A binder for this site on 5-oxoprolinase from Gammaproteobacteria faces a mixed chemical problem. Acidic and basic side chains lie beside greasy ones, along loops and short stretches of helix, and any polar group that gives up water needs a partner in return.

Target sequence: MKAINSIDLNADLGEFRNEGEFSNEVELLQLISSCNIACGGHVGDKLSVSRIIEHAKKLNVAIGIHPSYPDKLGFGRRPMVISDNKLIKSLHQQISDFMEVASQHSVAVGHIKMHGQLYNDASKSKKLCEMILKVIKECDLTLKIVGQFNSVLEEVCNEHNQPFIAEAFIDRRYNSDLSLVQRSKINAMIDSVNEQVLQAKQIVINRSIIVDDHPIAIRAETLCVHGDHPGALASLRLIRSAIEAEGIEIKYYA

Starting binder, a 92-residue minibinder: MSDEHSPYSPERQARRTPGELAELQERYERADEAFVRAQSAPRLSEADLAEFLRLAEDFRALLAPGEQAFFDQIKRDALRRIADAHEERRRR

Backbone model:
Amino acid sequence: MKAINSIDLNADLGEFRNEGEFSNEVELLQLISSCNIACGGHVGDKLSVSRIIEHAKKLNVAIGIHPSYPDKLGFGRRPMVISDNKLIKSLHQQISDFMEVASQHSVAVGHIKMHGQLYNDASKSKKLCEMILKVIKECDLTLKIVGQFNSVLEEVCNEHNQPFIAEAFIDRRYNSDLSLVQRSKINAMIDSVNEQVLQAKQIVINRSIIVDDHPIAIRAETLCVHGDHPGALASLRLIRSAIEAEGIEIKYYA
Amino acid sequence: MSDEHSPYSPERQARRTPGELAELQERYERADEAFVRAQSAPRLSEADLAEFLRLAEDFRALLAPGEQAFFDQIKRDALRRIADAHEERRRR
């Protein structure tokens, strides 16, 4: 155990549908160290990106790209048949539009995290991972790629000497093979703040998760947090306090 | 509803030819574009909403009953998101 360990807290932002949800996202920015901004695949456009970047810049929250399959109707969360050429073109457009806005704000962009189904597919498909890396390279960008620990995406990134950031979840239960319990299954979600705190500490301090009373090794440089439900901000404040009480600094992995 | 009931799940994709998958993709894209137009219009028109519903049905008609039920959930959520966007604009 190292008392000086640090951890990033990340959240998906730029997904607001109204001013109330936007205000909630601005509050969330005060509690996290990095954000992943939706950029036109599942939701968002240059205006929504600009609004979030403005606040993230003021609050010194690290800024990253959150692209998805081009699926606004399904919010990027369902399996999709799409040709390689159409997906490549979409990812190029999403990244290019985002970088244009970031340049207008004079902010650095350090990471990219896929959204929804694209995230899940990249965890399992080497071909898709190769395509994603090719797109990033063609955009002439140096980015860290955020993905699930022990995923195919991590393997492919390592093979290409592509910086990779391992992510874990404090509000989801894991299977023994390090996959997440399907969201549709009973007990897929961890709703208790106390249990979320215990999982966060287990991941950060013990570098493991508990599955069926057994520790299984996991590495995480970032924890995904959510602020889109009642009481979420209050719960996140408690989780932050508990992590910090263990001598762990919350900061971006740059 | 789980991803296994999606018309694009690996199991269901294996049951279709490349041509059938291409047609599903094309019809979904048209429905998606119509959704965006209906959601983003300055004012909700009966024509924009009708066009979305028509293109959504064109896609839905290619689906088996279980796949239709999966898509119907997506469509209901989409209609709610259209309604929410226009209610927000009315309040401004």

Every structure and binding outcome here is computed, and none is measured. Each mutant is compared with the parent, the best design so far. Swaps are always in the binder.

## Mutant 1

Problem: If the binder carries Y28->E, does its predicted binding get stronger?

Solution: No, it is predicted to weaken. In helix 2, Y28 hydrogen-bonds to the target's D71 and packs against D71, L73 and M80. Glutamate trades all this for packing and a salt bridge with target R78, which apparently cannot replace the ring's broad contact.

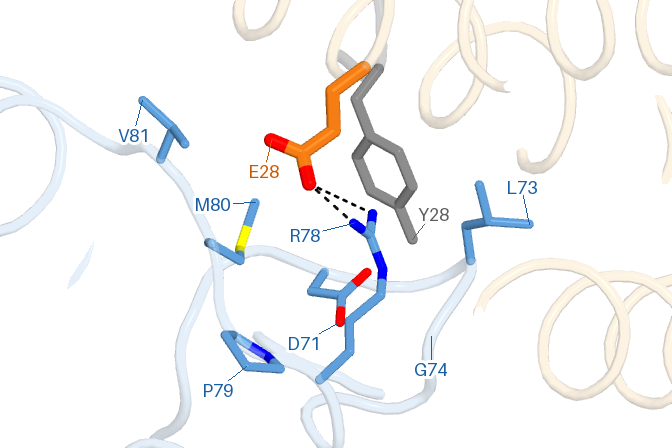
Y28->E near target D71, L73, R78 and M80, with the old side chain gray, the new one orange and target residues blue. Only one of the repeated predictions is pictured each time, with dashes for its possible hydrogen bonds; the description keeps to bonds found in a majority of the models.

## Mutant 2

Problem: Rate D32->Y for predicted binding: helps, hurts, or neutral?

Solution: It hurts badly. D32, in helix 2, hydrogen-bonds to the backbone of target K72 and L73, despite lying near the like-charged D71. The mutant has no reliable modelled placement, so its contacts are unknown. A bulky ring plausibly cannot fit where the short carboxylate does.

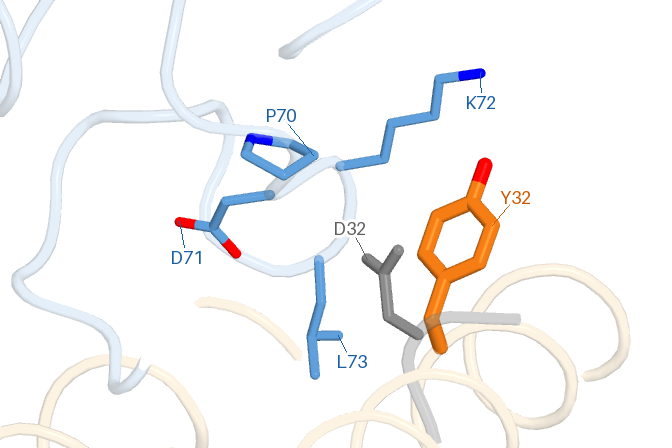
D32->Y beside target D71, K72 and L73.

## Mutant 3

Problem: Determine whether predicted binding rises after D84->V.

Solution: Yes, it rises. In helix 4, D84 only grazes target R17. Valine packs against R17, probably suiting the arginine's hydrocarbon stem, and its backbone hydrogen-bonds to target N18. The gain comes even though binder R80 now approaches the like-charged R17 and helix 2 loses some packing. This mutant becomes the parent.

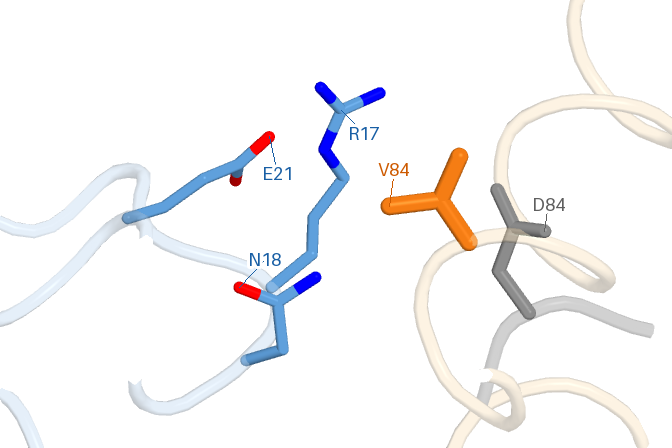
D84->V beside target R17, N18 and E21.

## Mutant 4

Problem: In which direction does S6->W push predicted binding?

Solution: Nowhere; it stays about level. S6, in the opening loop, rests on target P79. Tryptophan adds packing on target R78 and a hydrogen bond to the P79 backbone, but binder Y8 and Y28 lose their contacts with R78. Gains and losses seem to cancel, and S6 stays.

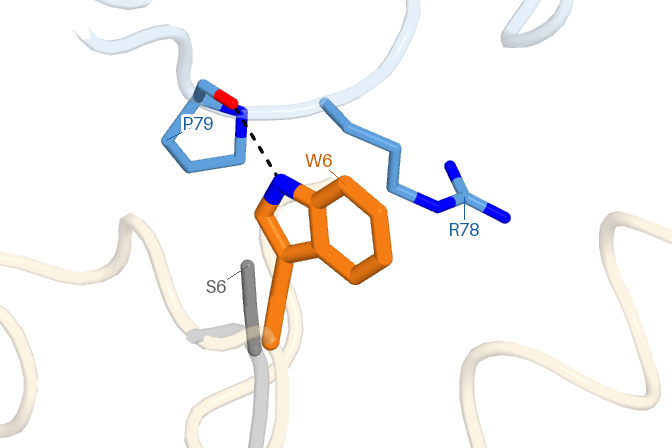
S6->W beside target R78 and P79.

## Mutant 5

Problem: With S6->D and Q25->N together, is the binder expected to hold more tightly?

Solution: Yes, it is. D6 exchanges serine's packing on target P79 for a salt bridge with R78. In helix 2, Q25 hardly reaches the target, whereas the shorter N25 packs on V81 and hydrogen-bonds to its backbone. Both changes make chemical sense, but neither can be credited alone. Both pass into the new parent.

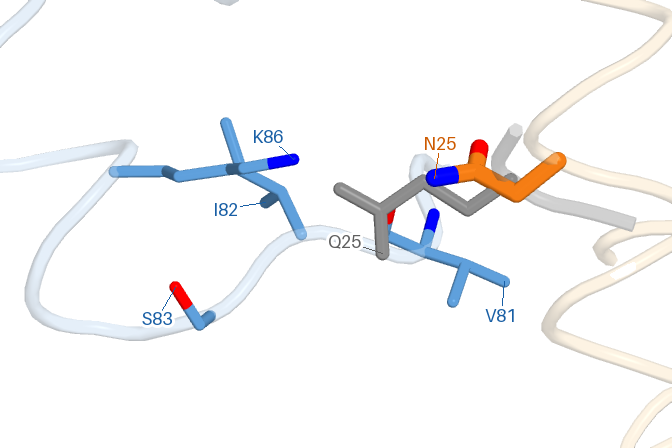
Q25->N, one of the two swaps, near target V81, I82, S83 and K86.

## Mutant 6

Problem: Does A41->G help, hurt, or leave modelled binding alone?

Solution: It is neutral. Neither alanine nor glycine at this loop position keeps up any contact with the target, so the missing methyl group probably goes unnoticed. The parent keeps A41.

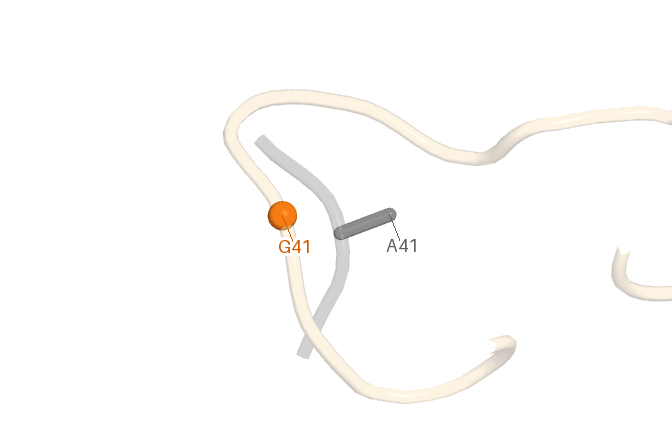
A41->G, with no target residue near enough to draw.

## Mutant 7

Problem: Determine whether computed binding rises after Y28->F.

Solution: No, it falls sharply. In this parent, Y28 hydrogen-bonds to target D71, R78 and the G74 backbone. Phenylalanine still packs on D71, L73 and R78 and adds M80, but makes none of those bonds. The binder shifts, losing the D6 salt bridge and V84's bond to target N18. The hydroxyl appears to hold the interface in register.

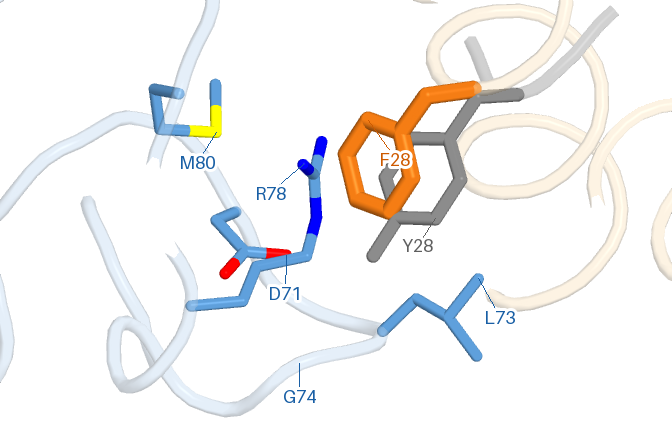
Y28->F among target D71, L73, G74, R78 and M80.

## Mutant 8

Problem: Which way does A31->V move predicted binding?

Solution: It stays put. A31, in helix 2, just brushes target L73, and valine packs against it. However, binder Y28 and E88 lose hydrogen bonds to the backbone of target G74 and E19, respectively, which may offset the extra packing. A31 remains.

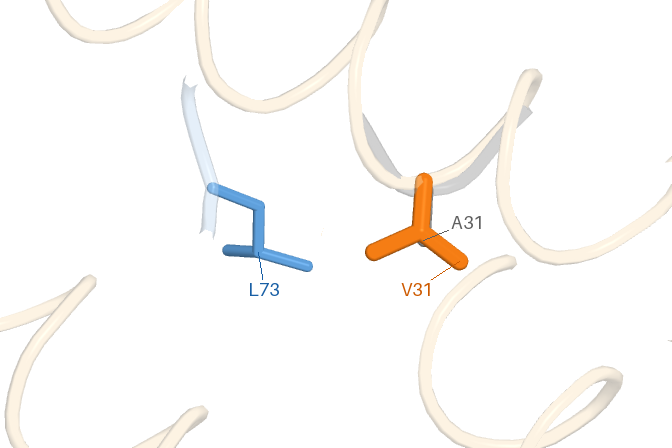
A31->V beside target L73.

## Mutant 9

Problem: If the binder carries Q13->R, does its modelled binding get stronger?

Solution: Yes, it strengthens. Q13, in helix 1, packs on target V81. Arginine keeps that contact and adds a hydrogen bond to the backbone of target M80, likely because its longer side chain brings a donor within reach of the carbonyl. This mutant is the new parent.

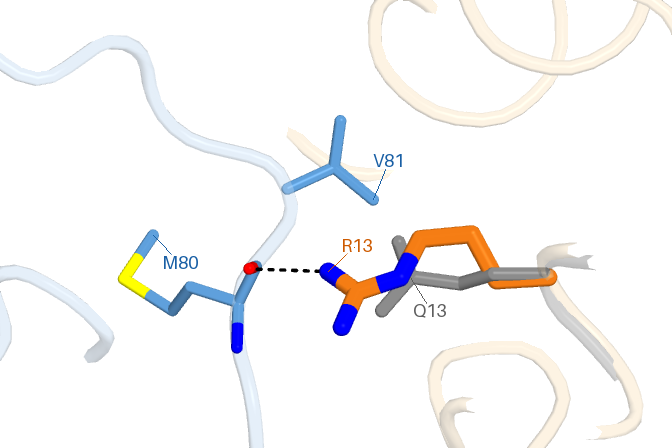
Q13->R beside target M80 and V81.

## Mutant 10

Problem: Rate the predicted effect of F35->I: helpful, harmful, or neutral?

Solution: Harmful. From helix 2, F35 covers both K72 and L73 of the target, while isoleucine reaches only L73. Binder F71 picks up contact with L73, but V84 loses its bond to target N18. Being greasy seems insufficient here without the ring's reach, and F35 stays.

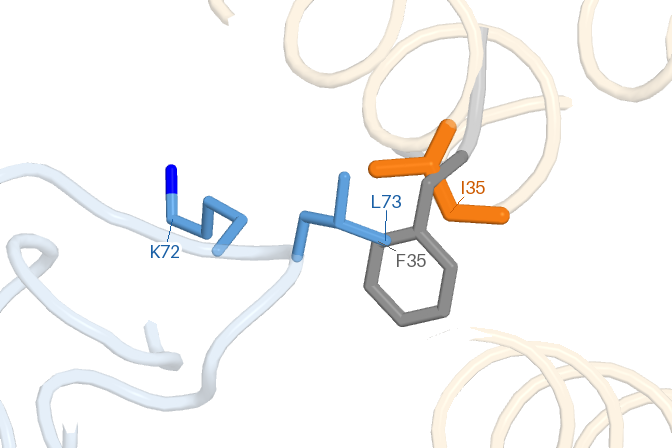
F35->I beside target K72 and L73.

## Mutant 11

Problem: Work out whether predicted binding rises after A78->T.

Solution: No, it drops steeply. The binder's A78, in helix 4, scarcely meets target L73. Threonine packs on it, while binder R81 loses its packing on target F75. These small changes do not explain so large a fall, though a branched, polar side chain may sit poorly in this helix.

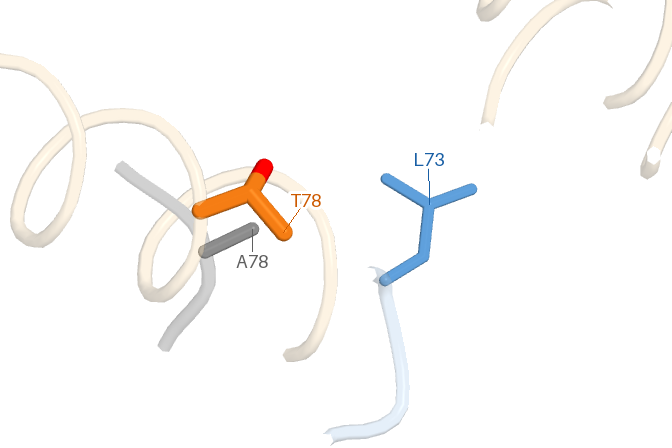
A78->T beside target L73.

## Mutant 12

Problem: In which direction do Y8->A and R13->I together push predicted binding?

Solution: Downward. Y8, in the opening loop, lies across target P79, M80 and V81, and R13 holds M80 and V81. Neither replacement keeps a steady contact. The binder shifts, losing the D6 salt bridge and N25's packing on V81, and new packing by binder F70 and F71 apparently fails to compensate. The two swaps' shares cannot be separated.

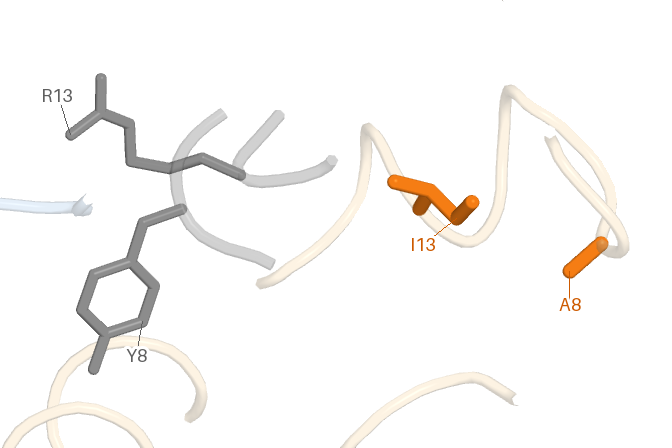
Y8->A and R13->I, with the old binder laid onto the new pose and no target residue near enough to draw.

## Mutant 13

Problem: With M1->E, is binding expected to get stronger?

Solution: No, it is expected to stay about the same. Methionine and glutamate both rest on target Q182, which suggests that this end of the chain cares little about charge. The parent keeps M1.

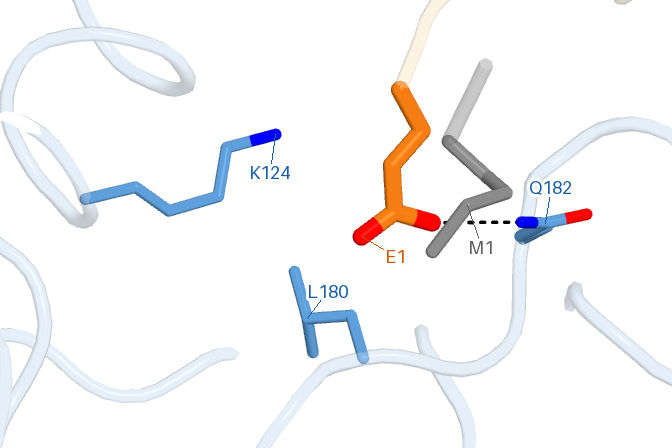
M1->E near target K124, L180 and Q182.

## Mutant 14

Problem: Rate F35->R with A85->E for computed binding: helps, hurts, or neutral?

Solution: The pair hurts severely. In the parent, F35 packs on target K72 and L73, and A85, in helix 4, lightly touches target R17. The mutant cannot be placed with confidence. Putting a positive charge by K72 in place of a ring is a plausible cause, consistent with the isoleucine result, but E85 may contribute.

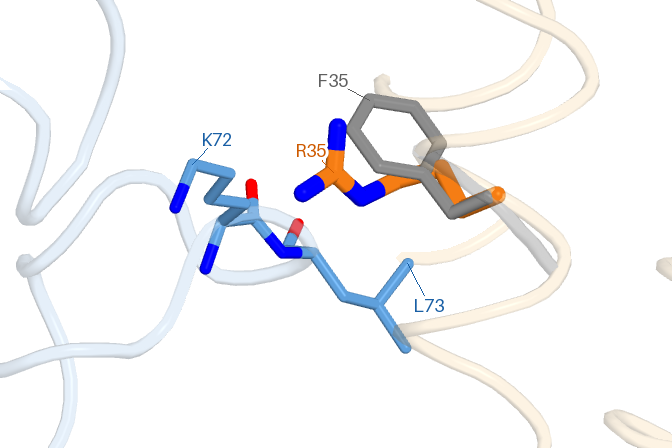
F35->R near target K72 and L73, with the mutant laid onto the parent's pose.

## Mutant 15

Problem: Determine whether modelled binding rises after Y28->F with E87->D.

Solution: No, it falls a long way. F28 packs on target L73 and R78 but lacks tyrosine's hydrogen bonds, and the D6 salt bridge disappears again. In helix 4, shortening E87 removes only a glancing touch on target N18. Since Y28->F alone causes a large drop in an earlier parent, the missing hydroxyl is the likelier cause.

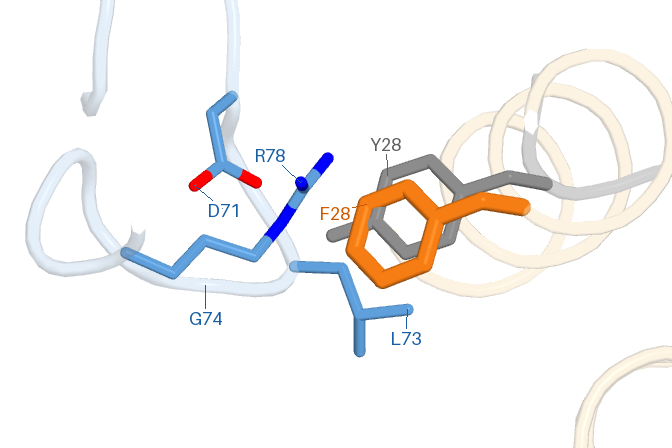
Y28->F, one of the two swaps, among target D71, L73, G74 and R78.

## Mutant 16

Problem: Which way does Y8->F push predicted binding?

Solution: Neither way to speak of. Phenylalanine keeps the packing on target P79 and V81 and gives up M80. Unlike Y28, this tyrosine makes no hydrogen bond to the target, so its hydroxyl seems dispensable. The parent keeps Y8.

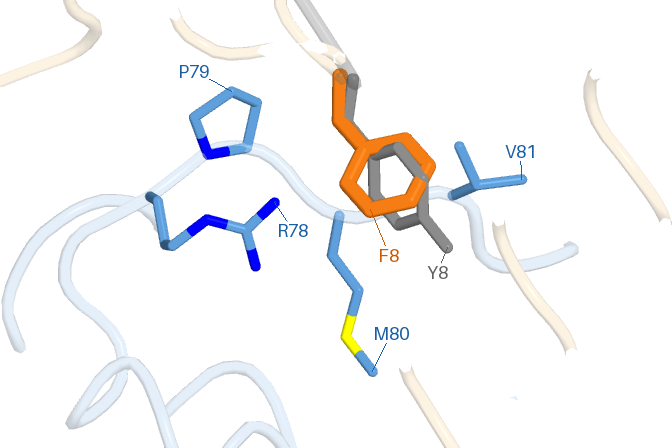
Y8->F near target R78, P79, M80 and V81.

## What this target wants

The best design is mutant 9, which carries S6->D, Q13->R, Q25->N and D84->V. It is predicted to bind far better than the starting binder, with a confidently modelled interface.

Final sequence: MSDEHDPYSPERRARRTPGELAELNERYERADEAFVRAQSAPRLSEADLAEFLRLAEDFRALLAPGEQAFFDQIKRDALRRIAVAHEERRRR

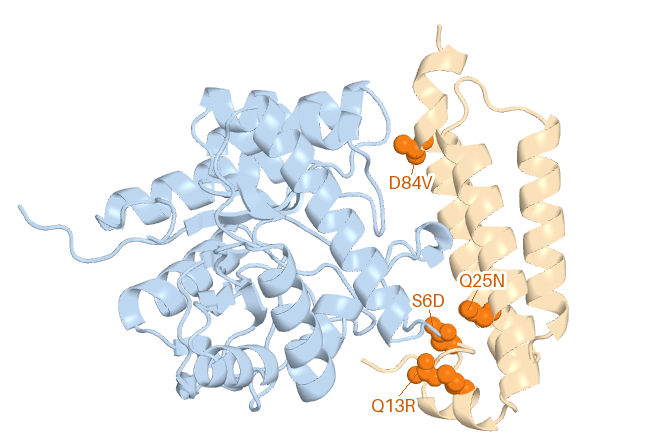
The whole final complex, with the target pale blue, the binder pale orange and the side chains that differ from the start as orange spheres.

The predictions favor a core built on helix 2, facing the target from D71 to R78. Binder position 28 wants tyrosine, with its ring for packing and its hydroxyl for hydrogen bonds. Position 32 suits a short aspartate that bonds to the target backbone, and position 35 suits a phenylalanine spanning K72 and L73.

Around that core, they favor arginine at binder position 13 to reach the M80 backbone, and valine at 84 against R17. Aspartate at 6 and asparagine at 25, tested only as a pair, engage target R78 and V81. Either tyrosine or phenylalanine serves at 8, over P79 and V81.

They disfavor removing the hydroxyl at binder position 28, putting a bulky ring at 32, losing the ring at 35, placing threonine at 78, and giving up Y8 and R13 together. The swaps tried at 1, 31 and 41 make little predicted difference, as does tryptophan at 6. Added contact alone is a poor guide, because a new touch often comes with a loss elsewhere.